The starting design is a 66-residue helical minibinder that lays its first helix against a bacterial SnoaL-like domain-containing protein. All structures and binding outcomes here are computed, with no affinity measurements behind them.

Target sequence: MRKLCLLSLLLMTVSCNQSVQMTEDAAIAKLQEFFELLDIEQYNKNVLAEVVTDDFHIFEMGQDFTLDAFDAFIQEAAKTTVSTSWTLSDFVVSIDGHSAHLAYLNEGLFETTEQTLIHSRWMESAYMVVQDDVIKLKFLQSDLVNREVETRVGW

Starting binder sequence: SQDEEFEKVVIKANVLYSLGLMTEEEFEEVQRLIRRYKASGDSDEKEEIIEKLREIVRMVEERAAQ

Modelled complex:
Amino acid sequence: MRKLCLLSLLLMTVSCNQSVQMTEDAAIAKLQEFFELLDIEQYNKNVLAEVVTDDFHIFEMGQDFTLDAFDAFIQEAAKTTVSTSWTLSDFVVSIDGHSAHLAYLNEGLFETTEQTLIHSRWMESAYMVVQDDVIKLKFLQSDLVNREVETRVGW
Amino acid sequence: SQDEEFEKVVIKANVLYSLGLMTEEEFEEVQRLIRRYKASGDSDEKEEIIEKLREIVRMVEERAAQ
């Protein structure tokens, strides 16, 4: 009984005093988690909100999206989007204490209810921080390189 | 509100562009209209801009449905 209490206290103390380490692998994993949470079949705003800071925003399409604006965009896209997938590659990661910047390529493949396949390629930048012992995205920027649209009906 | 109606039509335009249904020229016009709206202090001008955005969205949606 006293040994179990001491071990529980030590584990709680160690757990309370440990901080999340911002490493390259942790930063890449968090970024991939963010895009997994955007999967149209899984997407939930409240779940996404747990991996971003309160002041999170995205620069894309010449606009500054808050989380609320980004959610509204996803909800509108979901009306006509059947499947989504993103493949991230070519990471360049810079770690500075409890923050990280990632530059990377993002390749998206989307299918619509009208049997259209959309293949989009971006160069992207993400900034993340440790907040409340959790790695969170603070900023994301996407620069469209190329978009190809293919309608299966024409096959 | 007027701003809510503006945000609704801009979201639709952004989605249509992201789906490849809007040309680059059409999206440049959308972006120009967004900048004019944000710079405007005139409610009548803002309403005119919303209607122009709605026309672009409607035209793109009709084209996509063909």
């Amino acid at each position: 009984m006293r040994k179990l209490c001491l071990l529980s206290l030590l584990l709680m103390t160690v757990s309370c005093n440990q901080s999340v380490q911002m490493t390259e692998d942790a930063a890449i994993a968090k970024l991939q988690e963010f895009f997994e949470l955007l999967d149209i079949e899984q997407y939930n705003k409240n779940v996404l909100a747990e991996v971003v800071t309160d002041d999170f925003h995205i620069f894309e399409m010449g606009q500054d999206f808050t989380l609320d604006a980004f959610d509204a965009f996803i909800q509108e896209a979901a009306k006509t989007t059947v499947s989504t997938s993103w493949t991230l590659s070519d990471f360049v990661v810079s770690i500075d204490g409890h923050s990280a910047h990632l530059a990377y390529l993002n390749e998206g493949l989307f299918e619509t209810t009208e049997q259209t396949l959309i293949h989009s390629r971006w160069m992207e930048s993400a900034y993340m921080v440790v907040q409340d012992d959790v790695i969170k995205l603070k900023f994301l920027q996407s620069d469209l390189v190329n978009r190809e649209v293919e309608t299966r009906v024409g096959w | 509100s007027q701003d809510e109606e503006f945000e609704k039509v801009v979201i639709k335009a952004n989605v249509l562009y992201s789906l490849g249904l809007m040309t680059e020229e059409e999206f440049e016009e959308v972006q120009r209209l967004i900048r004019r709206y944000k710079a405007s202090g005139d409610s009548d001008e803002k309403e005119e801009i919303i209607e122009k955005l709605r026309e672009i969205v409607r035209m793109v949606e009709e084209r996509a449905a063909q």

On that first helix, binder residues Ile11, Lys12 and Val15 face a target helix carrying Ala72, Phe73, Glu76 and Ala77. Binder Asn14 lies against target Met61 and Phe73 and hydrogen-bonds to Gln63. Further along, Tyr17 and Ser18 make backbone hydrogen bonds to target Arg147, and Leu19 rests on target Ile118. From the binder's second helix, Phe27 and Gln31 reach the target's Met61 loop.

Each trial makes one mutation in the binder and is compared with the reference, the best design so far, beginning with the starting design.

The first trial, Leu19→Tyr, leaves predicted affinity about the same. Leucine touches only target Ile118, whereas tyrosine also reaches Thr112 and hydrogen-bonds to Thr81 and the backbone of Ala77. The added contacts bring no net gain, perhaps because fitting the large ring has a cost. Leu19 stays.

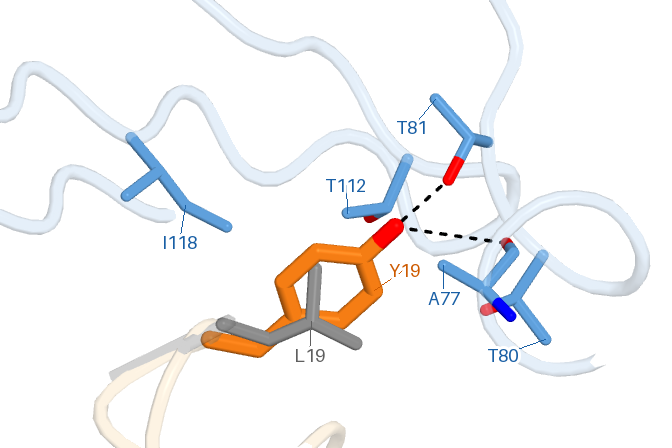
Leu19→Tyr near target Ala77, Thr81, Thr112 and Ile118, with the old side chain in gray, the new one in orange and target residues in blue. The close-ups each come from a single predicted structure, whose polar contacts are dashed; the text follows the consensus of the predictions, so the two can differ.

With Asn14→Lys, predicted affinity is much lower. Lysine keeps the hydrogen bond to target Gln63 and the contact with Phe73, and it reaches Phe65, but it loses Met61. The likely problem is a positive charge among largely nonpolar side chains, which poorly replace the water it must shed.

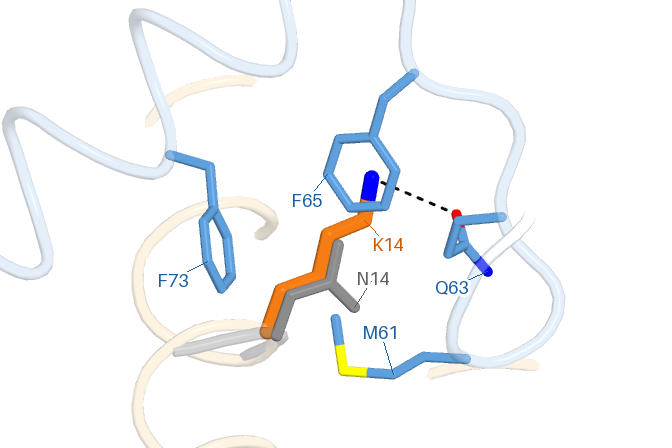
Asn14→Lys among target Met61, Gln63, Phe65 and Phe73.

Lys12→Val scores level with the reference and is not adopted. Both side chains lie against target Glu76. Losing the positive charge beside this acid costs nothing evident, which suggests that the interface depends little on it.

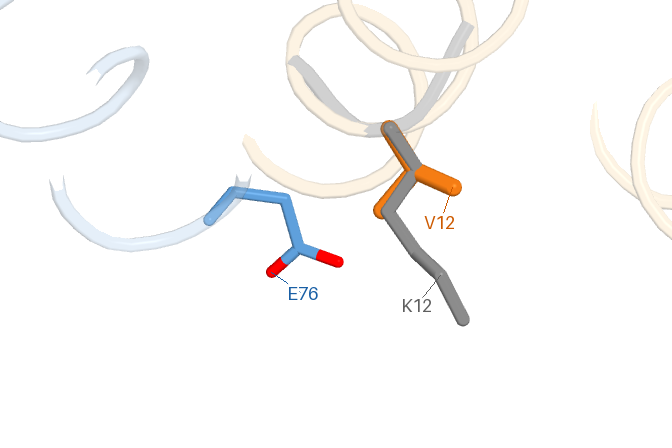
Lys12→Val beside target Glu76.

Next comes Tyr17→Ile, which scores below the reference. Isoleucine retains both the contact with target Met61 and the backbone hydrogen bond to Arg147, so the contacts do not explain the drop. A flat aromatic ring may cover the methionine better than a short, branched side chain.

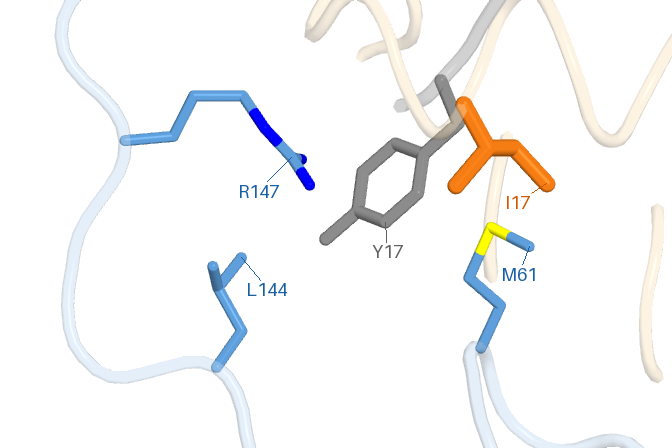
Tyr17→Ile with target Met61, Leu144 and Arg147.

Predicted affinity is far lower for Val15→Tyr. Like valine, tyrosine meets target Phe73, Glu76 and Ala77. It adds hydrogen bonds to Thr80 and Thr81, and binder Lys12 gains a salt bridge with Glu76. One plausible reading is that the ring is too bulky for the space between the two helices, and the new polar contacts cannot make up for the poorer fit.

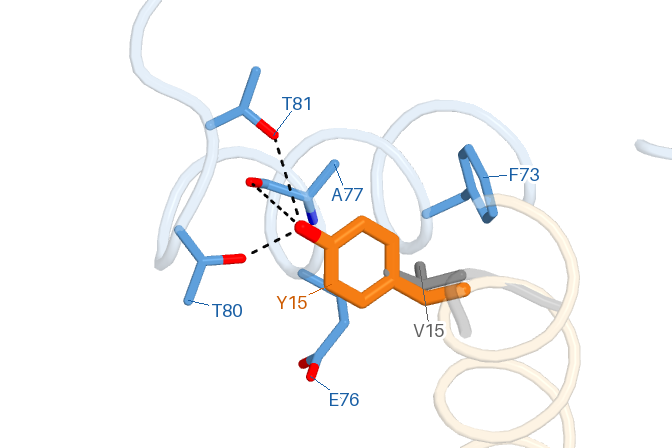
Val15→Tyr facing target Phe73, Glu76, Ala77, Thr80 and Thr81.

Leu19→Gln gives higher predicted affinity and becomes the reference. Glutamine preserves the contact with target Ile118 and adds a hydrogen bond to Thr80. Its methylene groups and amide tip seem well matched to a spot that is part nonpolar and part polar. Tyrosine also made hydrogen bonds here, to other partners and without benefit, so the particular partner or the slimmer shape may be what matters.

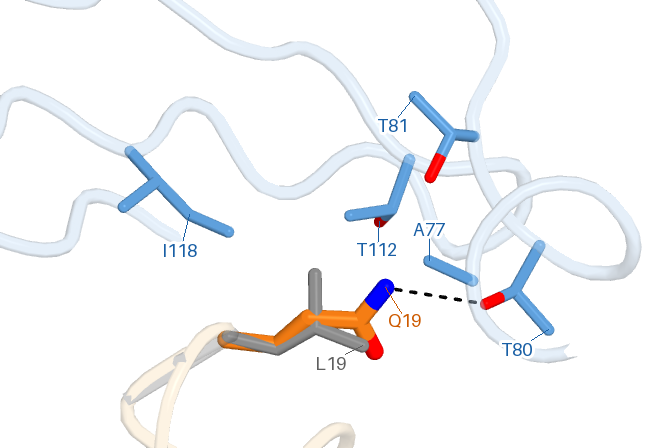
Leu19→Gln near target Thr80 and Ile118, with Ala77, Thr81 and Thr112 also drawn.

On this Gln19 background, Asn14→Gln makes no appreciable difference. The longer amide still touches target Met61 and Phe73 and extends to Phe65, but gives up the hydrogen bond to Gln63. The gain and the loss may roughly cancel, and Asn14 is retained.

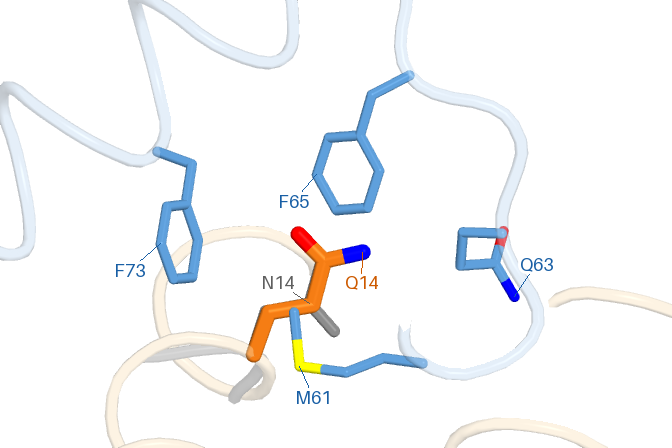
Asn14→Gln with target Met61, Gln63, Phe65 and Phe73.

Changing the same residue by Asn14→Pro lowers predicted affinity. Proline contacts target Met61, Phe65 and Phe73 but cannot hydrogen-bond to Gln63. Meanwhile, binder Ile11 gains contact with Phe73 and Ser18 loses it. Proline lacks the backbone NH that a helix needs, so it probably distorts the segment carrying most of the interface.

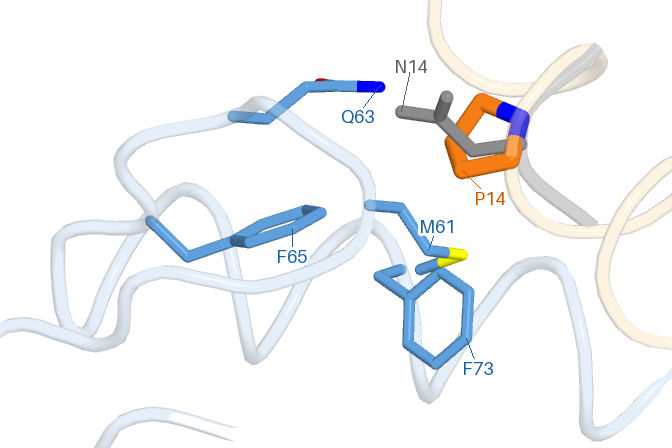
Asn14→Pro facing target Met61, Gln63, Phe65 and Phe73.

Val15→Ile is neutral in the predictions. Isoleucine meets the same target residues as valine, Phe73, Glu76 and Ala77, while binder Ser18 slips out of contact with Phe73. The site appears to accept one more carbon without rewarding it, and valine remains.

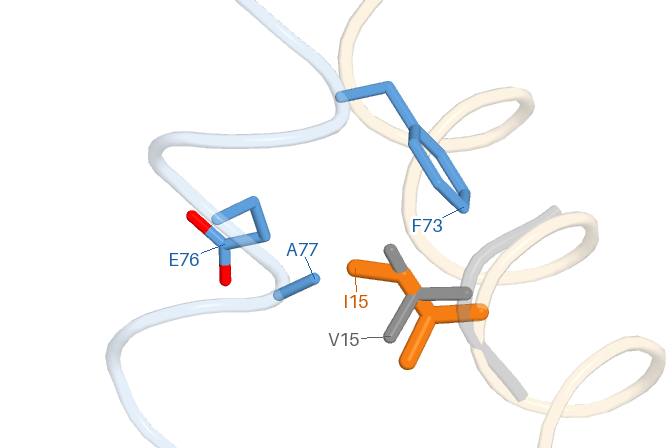
Val15→Ile against target Phe73, Glu76 and Ala77.

For Ser18→Glu, the score is again comparable to that of the reference. The contact with target Phe73 survives, as does the hydrogen bond to Arg147, which uses the binder's backbone and so needs no particular side chain. The new carboxylate comes close to target Glu60, a pairing of like charges that carries no clear net penalty here. Serine is kept.

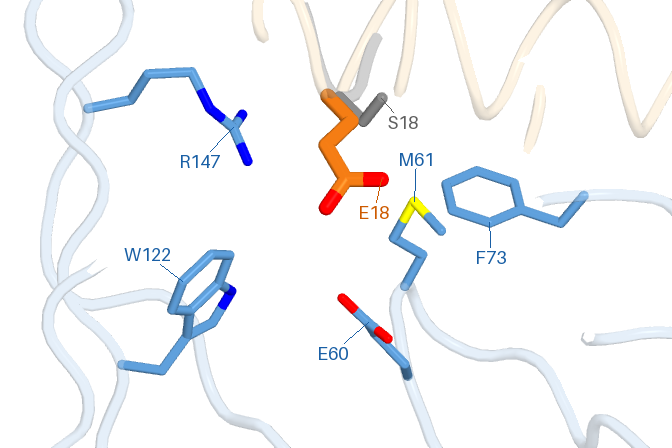
Ser18→Glu near target Glu60, Met61, Phe73 and Arg147.

In the second helix, Phe27→Arg leaves predicted affinity essentially unchanged. The ring's nonpolar contact with target Met61 gives way to a hydrogen bond from arginine to that residue's backbone. Binder Gln31 gains hydrogen bonds to target Gln63 and the Gly62 backbone, while binder Asn14 loses its own to Gln63. The rearrangement looks like an even trade, and Phe27 stays.

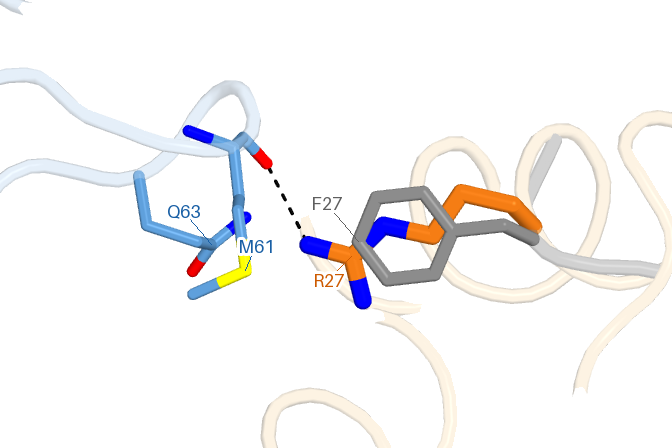
Phe27→Arg beside target Met61 and Gln63.

Lys12→Met scores neither above nor below the reference to any clear degree. In these models lysine only grazes target Glu76, and methionine does likewise. With so little contact, an uncharged chain of similar length has little to gain or lose.

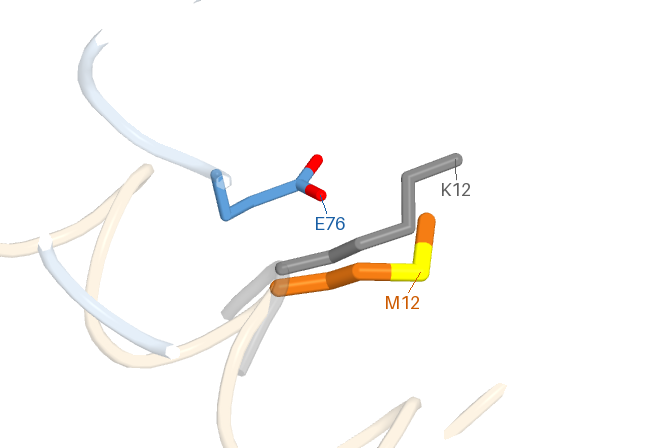
Lys12→Met near target Glu76.

The trial of Val15→Leu also ends in a tie. Leucine keeps the contacts with target Phe73, Glu76 and Ala77, and binder Ser18 loses touch with Phe73, just as it did with isoleucine. Modest aliphatic side chains seem interchangeable here, in contrast to tyrosine, so valine is carried on.

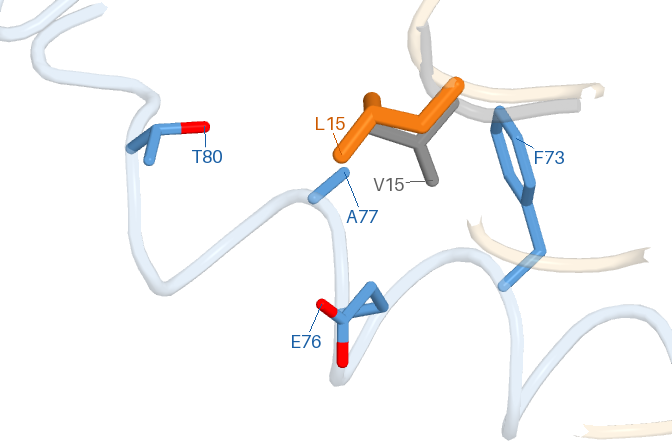
Val15→Leu with target Phe73, Glu76, Ala77 and Thr80.

Asn14→Leu scores above the reference and replaces it. Leucine gives up the hydrogen bond to target Gln63 but nestles against Met61, Gln63, Phe65 and Phe73 together. Binder Ile11 also gains contact with Phe73, while Gln31 loses its hydrogen bond to the Met61 backbone.

Burying a nonpolar side chain among a methionine and two phenylalanines is apparently worth more than the lost bonds. Lysine, glutamine and proline all reached Phe65 too, so that contact alone is not enough. Leucine probably succeeds by being at once hydrophobic, suitably sized and comfortable in a helix.

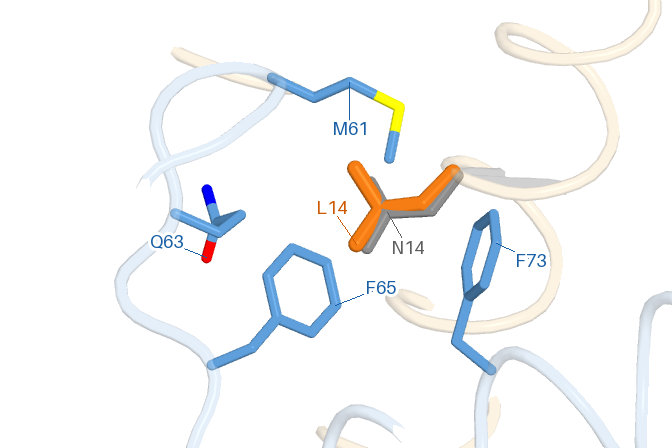
Asn14→Leu among target Met61, Gln63, Phe65 and Phe73.

Against the reference that now carries Leu14 and Gln19, Lys12→Arg shows no real change in predicted affinity. Arginine keeps the contact with target Glu76 and forms a salt bridge with it. Such ion pairs often yield little when water competes for both charges, which may be the case here. Lysine is retained.

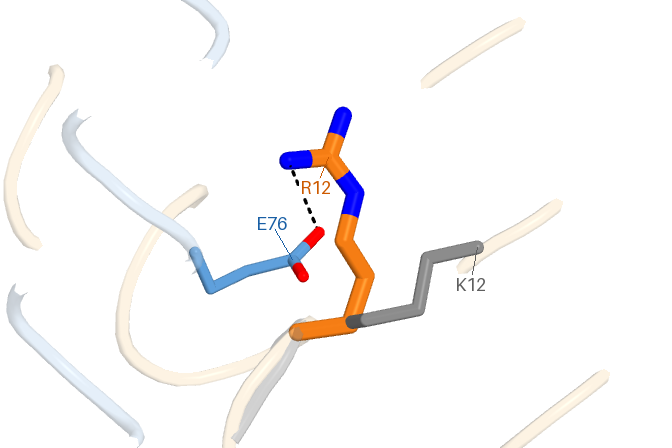
Lys12→Arg next to target Glu76.

Reversing a charge in the second helix, Lys38→Glu, produces a score much like the reference's. Lysine only brushes target Gln63, and glutamate makes no lasting contact with the target. The position seems too peripheral for its charge to matter, and the mutation is dropped.

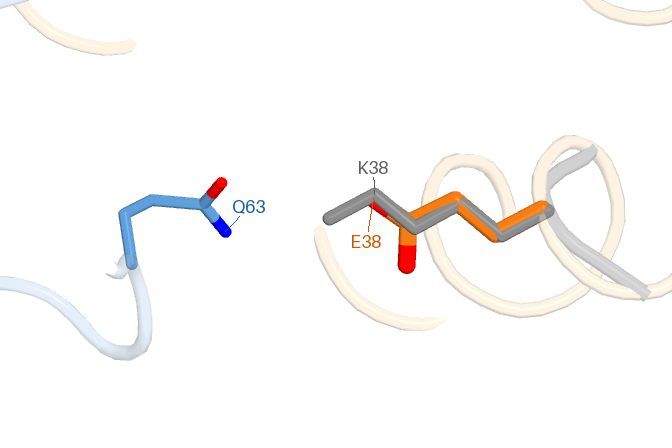
Lys38→Glu with target Gln63.

When the mutation is Leu14→Tyr, predicted affinity is lower. Tyrosine touches the same target residues, Met61, Gln63, Phe65 and Phe73, and restores a hydrogen bond to Gln63, so lost contacts cannot be the cause. Its larger, rigid ring may fit the patch less well than leucine, which stays.

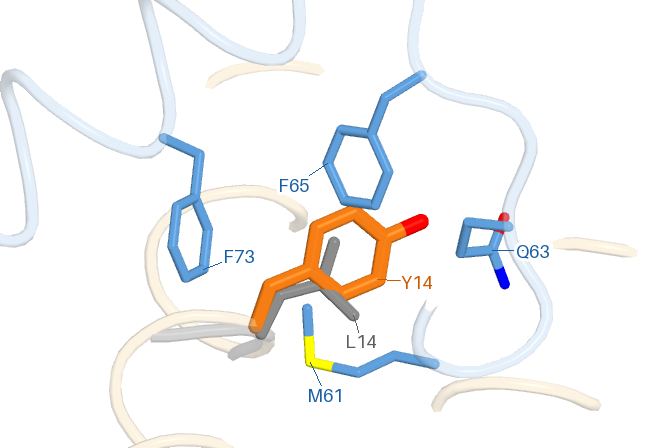
Leu14→Tyr amid target Met61, Gln63, Phe65 and Phe73.

Glu47→Gln, in the third helix, scores on a par with the reference and is not taken up. Neither side chain is in sustained contact with the target, so removing this charge has no evident way to alter the interface.

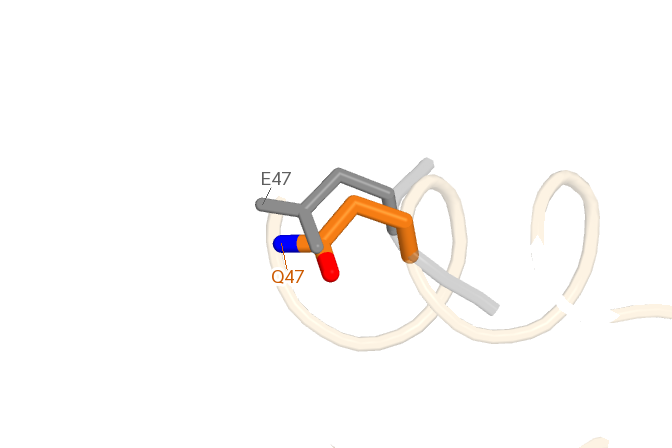
Glu47→Gln, with no target residue close enough to be drawn.

The best design overall therefore carries two mutations, Leu19→Gln and Asn14→Leu. It scores far above the starting design, and its interface is predicted with confidence.

Final binder sequence: SQDEEFEKVVIKALVLYSQGLMTEEEFEEVQRLIRRYKASGDSDEKEEIIEKLREIVRMVEERAAQ

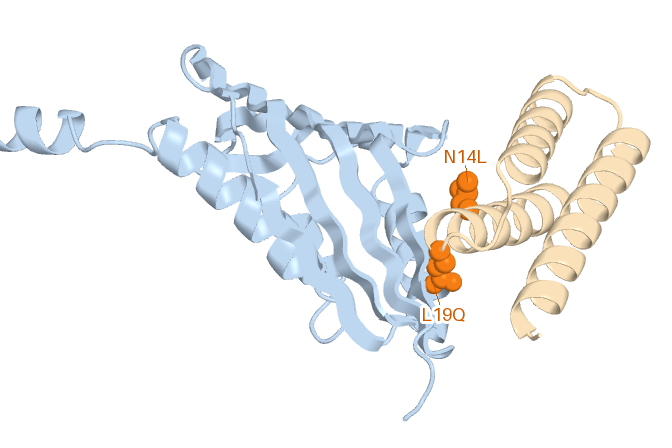
The final complex, with the target in pale blue, the binder in pale orange and the side chains that differ from the start as orange spheres.

For this target, the predictions favor a binder whose first helix surrounds target Phe73 with Ile11, Leu14, Val15 and Ser18. Binder position 14 does best with a medium-sized hydrophobic side chain, leucine, in the patch formed by target Met61, Gln63, Phe65 and Phe73. Position 15 suits valine, isoleucine or leucine against the target helix. Position 17 prefers tyrosine to isoleucine beside target Met61, and it joins position 18 in making backbone hydrogen bonds to Arg147. At position 19, glutamine serves by both touching target Ile118 and hydrogen-bonding to Thr80.

Binder positions 12, 18, 27, 38 and 47 tolerate the substitutions tried but gain nothing from them. The changes to avoid are lysine at 14 and tyrosine at 15 above all, followed by proline or tyrosine at 14 and isoleucine at 17. An extra hydrogen bond or salt bridge does not by itself raise predicted affinity, and the fit of each side chain to its surroundings appears to count for more.